Mutating an antibody Fv against a Clostridium transcriptional factor

The target was a putative phage-related transcriptional factor from Clostridium, or possibly one domain of it. Its site centered on a helix and the loop following it.

Target sequence: MIKIYISDLLGKYKKNQAWLAQETGIRPASISNFYYEKVKRIELDQLEAIYKAFKQLDKNIKFTDIINIVDNEEKAKD

Starting Fv: VH: QVQLQESGPGLVKPSETLSLTCTVSGFPVSSFAQHWVRQAPGKGLEWLGVIDLGGEKDYNTPFTSRLTISVDTSKNQFSLKLSSVTAADTAVYYCARANKGPFDHWGQGTLVTVSS VL: EIVLTQSPDFQSVTPKEKVTITCRASQSVDNFLHWYQQKPDQSPKLLIKHASTLHSGIPSRFSGSGSGTDFTLTINSLEAEDAATYYCQQTLQLPWTFGQGTKLEIK

Modelled complex:
């Protein structure tokens, strides 16, 4: 399944949703939905903006640190 | 070079719809959140609303029933429509680009007068 | 909504003097407070972002300080070209709001 790690990254870098909304230009309600993983779609421009925001904090950030597939535990349960 | 420029009719009759377009150059309109701000003659600045990178919109409370902000990425433009205008809507209207919060670039502003 | 109250509303100032303008927020805006300069018949121009960061191209005589609810814009050696109206703006919470403005005129 696909996991969104935005809440973990905000915690890691001691930033909040307001910072991310301002840094990216993404509507605060959309940031909240990403934070709580209540979305089925993310626009490519939004993903790029989120990546760039965290890249400014950590030049080693990878795209998969933001969104990734986690399937080993799901396969073991099946 | 980054530029924003408002265009539209300078005179609108009461009860009609005010319609403005902001033409953006030097950056893709979809890469930043785009805002509308107005200033009545001799008064302060009033935030009207925003359209974000994802096309999502938020409007200031007094305008939620009358305001529409839209974007046309193929023309690199975004637009404002304010319906049912009165003399209280007479103002200079600005488009502005938000960059990490504040507005780092503004249009020149256009005066819209609501009069019979 | 967050109300921003500036002080003073108007000030007549002498060149080369230090000028201080304040902005008080009705609730904390952290450092999401910004300052603009607007000259007659012109668009606003960004001066200070995030309470204290000088925007690119702005003279170093301008500075900002504060956090939470109390913010200050300082012009350390006023020049004649600084005659303008100054606005604070918060971007923590929608709707975004501006202070009522502070007009500086040259004596």
């Amino acid at each position: 399944m696909i996991k969104i790690y935005i809440s973990d990254l905000l915690g890691k870098y001691k930033k909040n949703q307001a910072w991310l909304a301002q840094e990216t230009g993404i509507r605060p309600a959309s940031i909240s939905n990403f934070y709580y993983e209540k979305v089925k779609r993310i626009e490519l421009d939004q993903l790029e903006a989120i990546y760039k925001a965290f890249k400014q904090l950590d030049k080693n950030i990878k795209f998969t640190d933001i969104i990734n597939i986690v399937d080993n535990e799901e396969k073991a349960k099946d | 070079q980054v530029q924003l420029q408002e265009s539209g009719p300078g005179l609108v009759k009461p009860s009609e719809t005010l319609s403005l377009t902001c033409t953006v150059s030097g950056f893709p309109v979809s890469s930043f959140a785009q805002h509308w701000v107005r200033q009545a003659p001799g008064k302060g600045l009033e935030w009207l609303g925003v359209i974000d990178l994802g096309g999502e919109k938020d409007y200031n409370t007094p305008f939620t029933s009358r305001l529409t902000i839209s974007v046309d990425t193929s023309k690199n433009q975004f637009s404002l429509k304010l319906s049912s205008v009165t003399a209280a809507d007479t103002a200079v209207y600005y488009c502005a680009r938000a960059n990490k919060g504040p507005f780092d670039h503004w249009g020149q502003g256009t005066l819209v007068t609501v009069s019979s | 909504e967050i109300v921003l109250t500036q002080s003073p509303d108007f000030q007549s100032v002498t060149p080369k003097e230090k000028v201080t303008i304040t902005c008080r927020a009705s609730q904390s805006v952290d450092n999401f407070l910004h300052w603009y300069q607007q000259k007659p018949d012109q668009s606003p121009k960004l001066l200070i972002k995030h309470a204290s960061t000088l925007h690119s191209g702005i003279p170093s005589r301008f500075s900002g300080s504060g956090s939470g609810t109390d913010f200050t814009l300082t012009i350390n050696s006023l020049e004649a070209e600084d005659a303008a109206t100054y606005y604070c703006q918060q971007t923590l919470q929608l709707p975004w709001t501006f202070g009522q403005g502070t007009k500086l005129e040259i004596k």

All structures and binding outcomes here were computed predictions, not measurements. Numbering is sequential along each chain. Antibody residues are marked heavy or light, and each variant was built from, and compared with, the best design so far, called the parent sequence.

In the starting model, heavy Ala33 and Leu53 rested on target Gly25, while heavy Asp52, Glu56 and Asp58 gathered around target Arg27. Heavy Lys100 formed a salt bridge with target Glu23, and light Phe32 and Thr91 met the helix around target Gln22.

The first variant combined heavy Ala33 to Asn and heavy Asp52 to Ile. The predicted outcome for binding was a steep decline, with no reliable pose. In the parent sequence, heavy Asp52 had lain against target Ile26 and Arg27 and hydrogen-bonded to the arginine's backbone. An isoleucine side chain cannot make that bond, and asparagine may have crowded target Gly25.

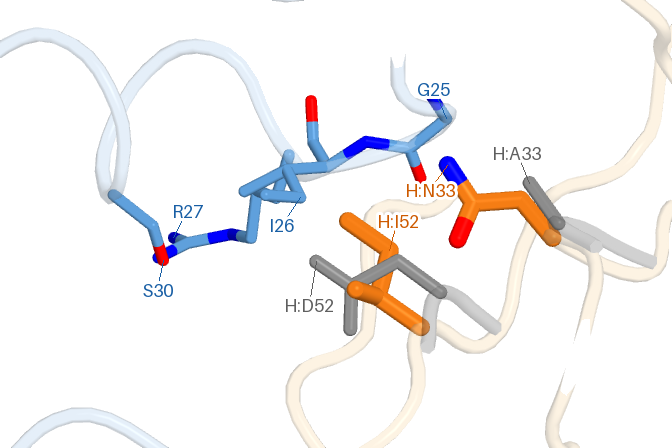
Heavy Asp52 to Ile and Ala33 to Asn are overlaid on the parent pose near target Gly25 and Arg27, with old side chains gray, new ones orange and target residues blue. These views use one predicted model apiece and draw its polar contacts as dashes; the description keeps to bonds found in a majority of the models.

With light Asp30 to Tyr and light His34 to Thr, the complex was predicted to be far less stable. The original residues had only grazed target Asn16 and Gln22, respectively. The variant could not be placed with confidence, and such slight contacts did not explain the loss.

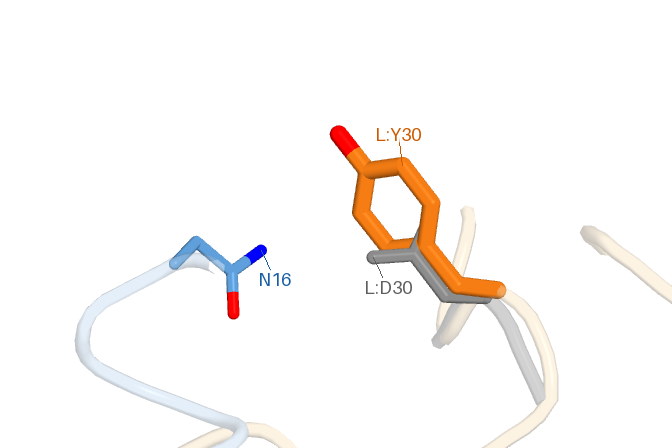
Light Asp30 to Tyr is overlaid on the parent pose beside target Asn16.

Introduced together, heavy Lys100 to Tyr and light Thr91 to Gln severely compromised predicted affinity. The lysine had paired with target Glu23 and hydrogen-bonded to target Gln56, while the threonine had bonded to target Gln22. No dependable pose emerged, but losing the positive charge or lengthening the short polar side chain could have disrupted this arrangement.

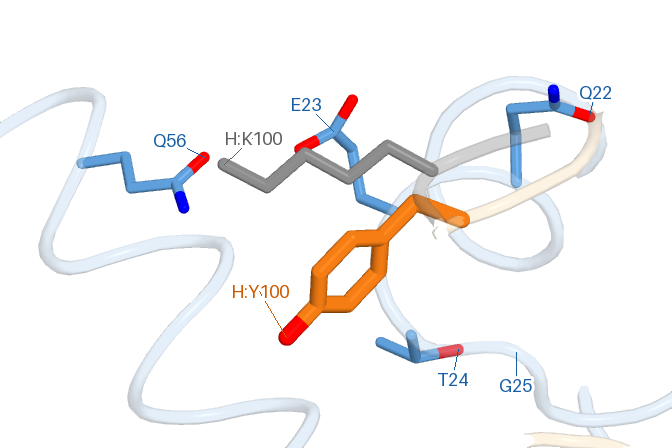
Heavy Lys100 to Tyr is shown with target Gln22, Glu23 and Gln56.

When heavy Gly54 to Val and light Asp30 to Glu were made, predicted recognition of the target improved greatly. Valine packed against target Glu43 and Gln46, which glycine had scarcely reached, and the longer glutamate hydrogen-bonded to target Asn16. Both plausibly helped by spanning a gap, although their contributions could not be separated.

Elsewhere, heavy Leu53 gained packing on target Ile26, heavy Glu56 bonded to target Ser30, and the backbone of heavy Lys57 bonded to target Arg27. A backbone hydrogen bond between heavy Gly101 and target Gln22 was lost. This variant became the parent sequence.

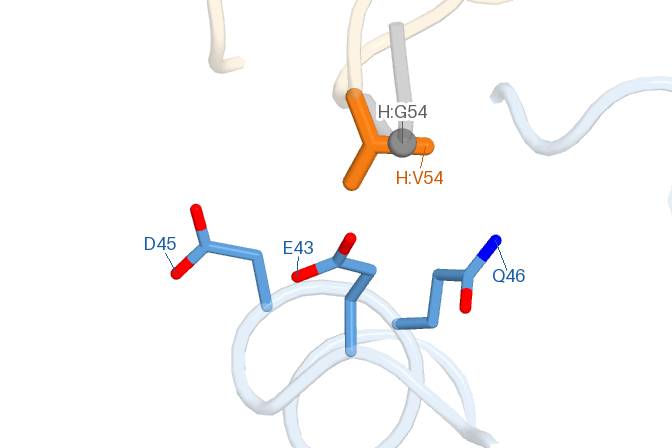
Heavy Gly54 to Val is shown with target Glu43, Asp45 and Gln46.

Heavy Asp52 to Leu with heavy Lys57 to Tyr made a much worse predicted binder, with no trustworthy pose. Heavy Lys57 had bonded to target Arg27 through its backbone, which tyrosine also has, whereas leucine removed the aspartate's hydrogen-bonding group. That made the leucine the likelier cause, without clearing the tyrosine.

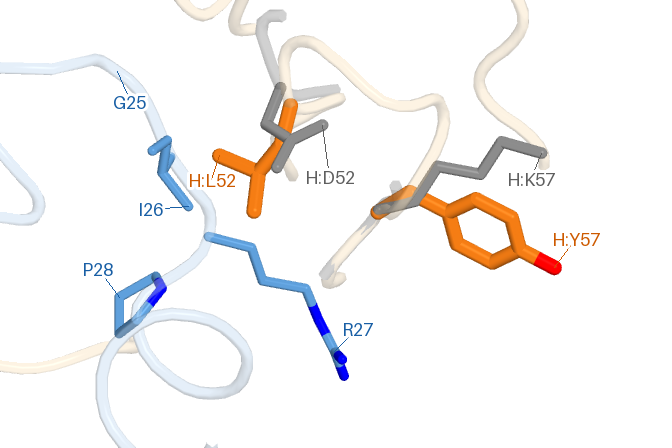
Heavy Asp52 to Leu and Lys57 to Tyr are overlaid on the parent pose near target Ile26 and Arg27.

Incorporating heavy Gln34 to Met and light Phe32 to Tyr left predicted affinity about the same. Heavy position 34 had no steady target contact in either form. The tyrosine kept the ring's packing on target Ala18 and Gln22 but exchanged packing on target Trp19 for a hydrogen bond to its backbone, apparently an even trade. Neither mutation was carried forward.

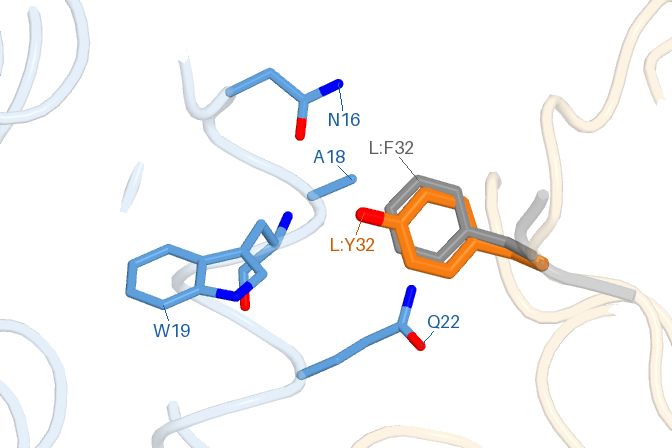
Light Phe32 to Tyr is shown with target Ala18, Trp19 and Gln22.

The next variant paired heavy Val54 to Tyr with light Phe32 to Tyr. The outcome was a large decline in predicted binding, and the pose was uncertain. Because the light mutation had just been tolerated, suspicion fell on heavy Tyr54, whose ring was probably too large for the space valine occupied against target Glu43 and Gln46.

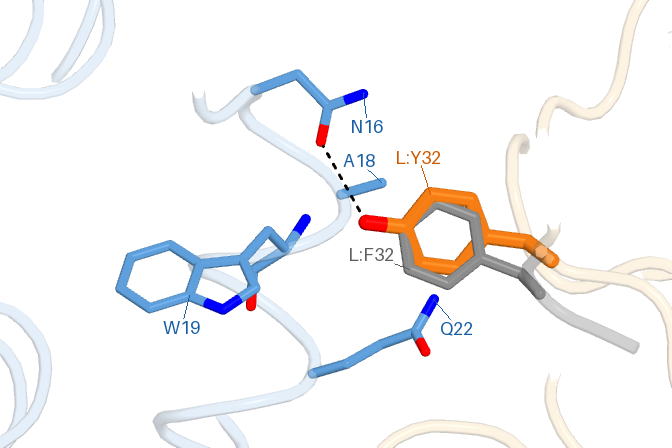
Light Phe32 to Tyr is shown near target Asn16, Ala18, Trp19 and Gln22.

Once the binder acquired heavy Asp52 to Gln and heavy Lys100 to Asn, the modeled complex was much less stable. The pose shifted: glutamine lay on target Gly25 instead of Ile26 and Arg27, and the salt bridge to target Glu23 vanished. Asparagine hydrogen-bonded to target Lys15, Trp19 and Gln56, but heavy Ala33 and Val54 lost their packing on target Gly25 and Glu43, respectively. The new contacts apparently could not replace the old ones.

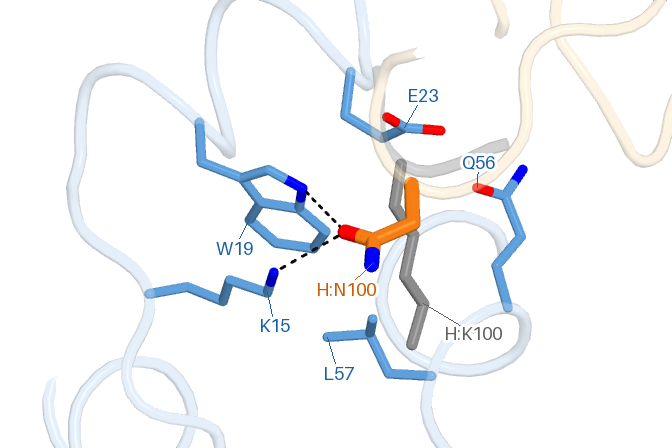
Heavy Lys100 to Asn is shown near target Lys15, Trp19, Glu23 and Gln56, with the parent binder overlaid on the new pose.

Heavy Asp52 to Asn and heavy Val54 to Ile gave a predicted affinity that was badly compromised. Isoleucine still packed on target Glu43 and Gln46, but asparagine only brushed target Gly25 and Arg27, without the bond to the target backbone. Heavy Ala33, Leu53 and Lys57 also lost contacts with that loop. Since asparagine nearly matches aspartate in shape, this suggested that the negative charge mattered, though the bulkier isoleucine may have contributed.

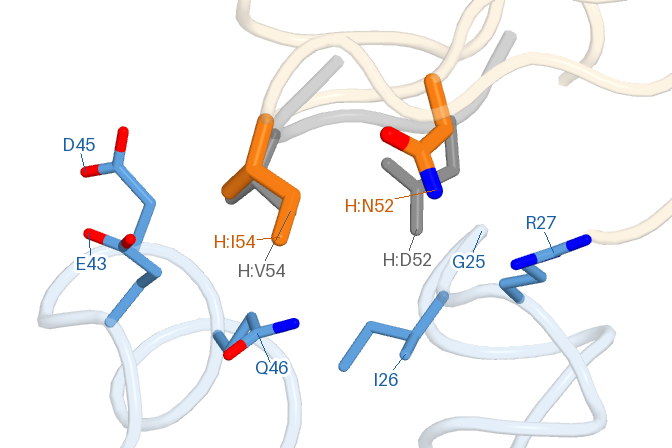
Heavy Val54 to Ile and Asp52 to Asn are shown with target Gly25, Arg27, Glu43 and Gln46.

After heavy Ala33 to Val and light Trp96 to Tyr, predicted recognition deteriorated sharply, leaving no convincing pose. Alanine had sat against target Gly25, where a branched side chain may not have fitted. The tryptophan had made only glancing contact with target Gln22, but might also have supported the neighboring antibody loops.

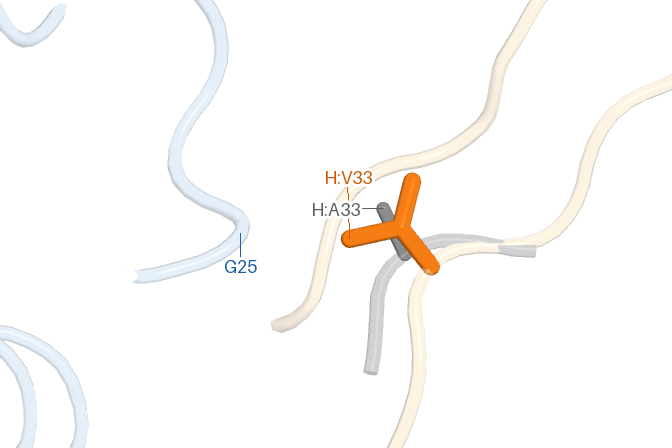
Heavy Ala33 to Val is shown beside target Gly25.

Heavy Ala33 to Ser with heavy Lys100 to Tyr produced a far worse predicted binder, whose placement was unresolved. Serine added a polar group where alanine had packed on target Gly25, and tyrosine could not keep the salt bridge to target Glu23. Either could have been costly.

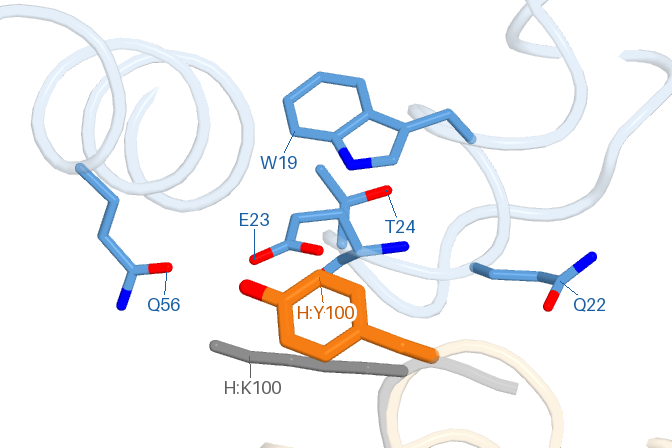
Heavy Lys100 to Tyr is overlaid on the parent pose near target Trp19, Glu23 and Gln56.

Incorporating heavy Leu53 to Ile and heavy Lys57 to Ala boosted predicted affinity. Isoleucine kept the packing on target Gly25 and Ile26, gave up target Asp45, and gained a backbone-to-backbone hydrogen bond with target Gly25. Alanine lost the backbone bond to target Arg27, and heavy Asp58 stopped packing on that arginine while retaining its salt bridge. Light Trp96 settled against target Gln22. Branching nearer the backbone may have seated isoleucine better on the loop, but neither mutation was tested alone. Both entered the parent sequence.

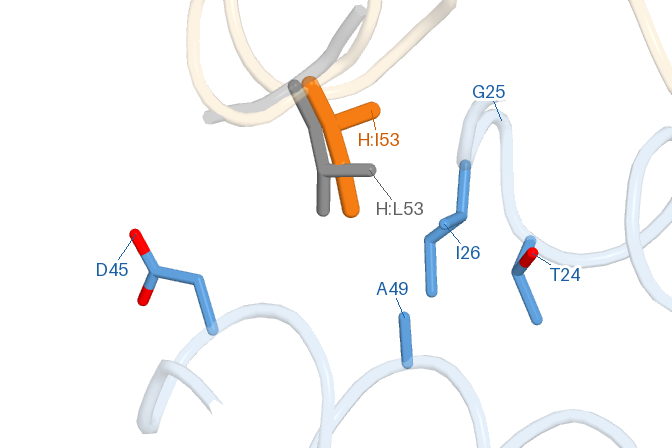
Heavy Leu53 to Ile is shown with target Gly25, Ile26 and Asp45.

Another variant carried heavy Asp52 to Asn and heavy Glu56 to Val. The result was a steep fall in predicted binding, without a reliable pose. Both acids had lain against target Arg27, and the glutamate had also bonded to target Ser30. Neutral replacements probably left the arginine's positive charge poorly matched.

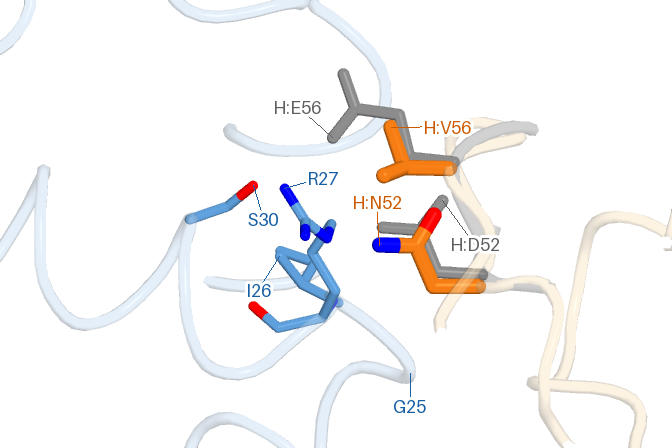
Heavy Asp52 to Asn and Glu56 to Val are overlaid on the parent pose near target Arg27 and Ser30.

With heavy Ile53 to Phe and heavy Gly101 to Met, the complex was expected to be far less stable, and its geometry was uncertain. Isoleucine had fitted against target Gly25 and Ile26, while glycine had just skimmed target Gln22. Both replacements added bulk, possibly more than these positions could hold.

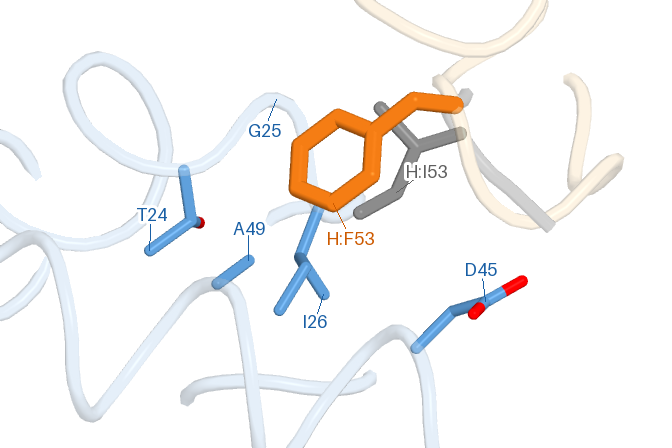
Heavy Ile53 to Phe is overlaid on the parent pose near target Gly25, Ile26 and Asp45.

Introduced into the binder, heavy Ala33 to Tyr and heavy Asp52 to Gln greatly weakened predicted affinity. No credible pose remained. The aromatic ring may have collided with the loop at target Gly25, while glutamine again removed the short acid beside target Arg27.

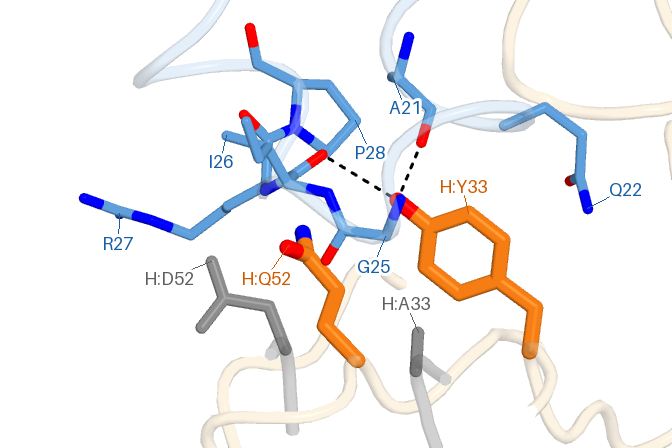
Heavy Asp52 to Gln and Ala33 to Tyr are shown with target Gly25, Ile26 and Arg27.

When heavy Ile53 to Glu and light Phe32 to Ile were made, predicted recognition deteriorated severely, with no settled pose. Glutamate put a charge into a packing position near target Ile26, perhaps also repelling target Asp45. Isoleucine removed the flat ring that had covered target Ala18, Trp19 and Gln22. The parent sequence was kept.

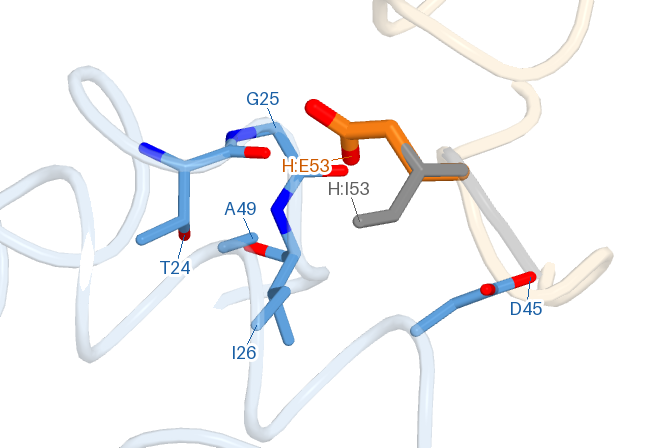
Heavy Ile53 to Glu is overlaid on the parent pose near target Gly25, Ile26 and Asp45.

The best design overall carried heavy Leu53 to Ile, Gly54 to Val and Lys57 to Ala, together with light Asp30 to Glu. It was predicted to bind far better than the start, with a confidently modeled interface.

Final Fv: VH: QVQLQESGPGLVKPSETLSLTCTVSGFPVSSFAQHWVRQAPGKGLEWLGVIDIVGEADYNTPFTSRLTISVDTSKNQFSLKLSSVTAADTAVYYCARANKGPFDHWGQGTLVTVSS VL: EIVLTQSPDFQSVTPKEKVTITCRASQSVENFLHWYQQKPDQSPKLLIKHASTLHSGIPSRFSGSGSGTDFTLTINSLEAEDAATYYCQQTLQLPWTFGQGTKLEIK

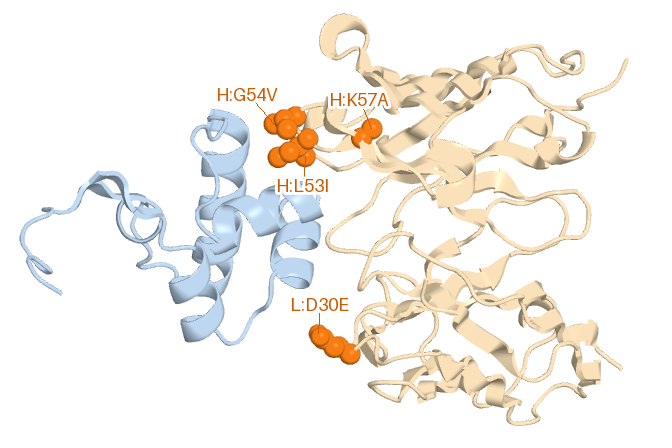
The whole final complex is shown with the target pale blue, the binder pale orange and side chains that differ from the start as orange spheres.

Taken together, the predictions favored a close fit to the target loop from Gly25 to Arg27: a small alanine at heavy 33, isoleucine at heavy 53, and the acids heavy Asp52, Glu56 and Asp58 around the arginine. Beside these, a compact valine at heavy 54 suited target Glu43 and Gln46. Along the helix, they favored positive heavy Lys100 opposite target Glu23, phenylalanine or tyrosine at light 32, and light Thr91 and Trp96 against target Gln22, with light Glu30 reaching nearby target Asn16.

The predictions disfavored variants that replaced heavy Asp52, even with asparagine, enlarged heavy Ala33, neutralized heavy Lys100, put aromatic rings at heavy 53 or 54, or placed an acid at heavy 53. Because mutations came in pairs, these preferences remained inferences, firmest where a position gave the same result with different partners.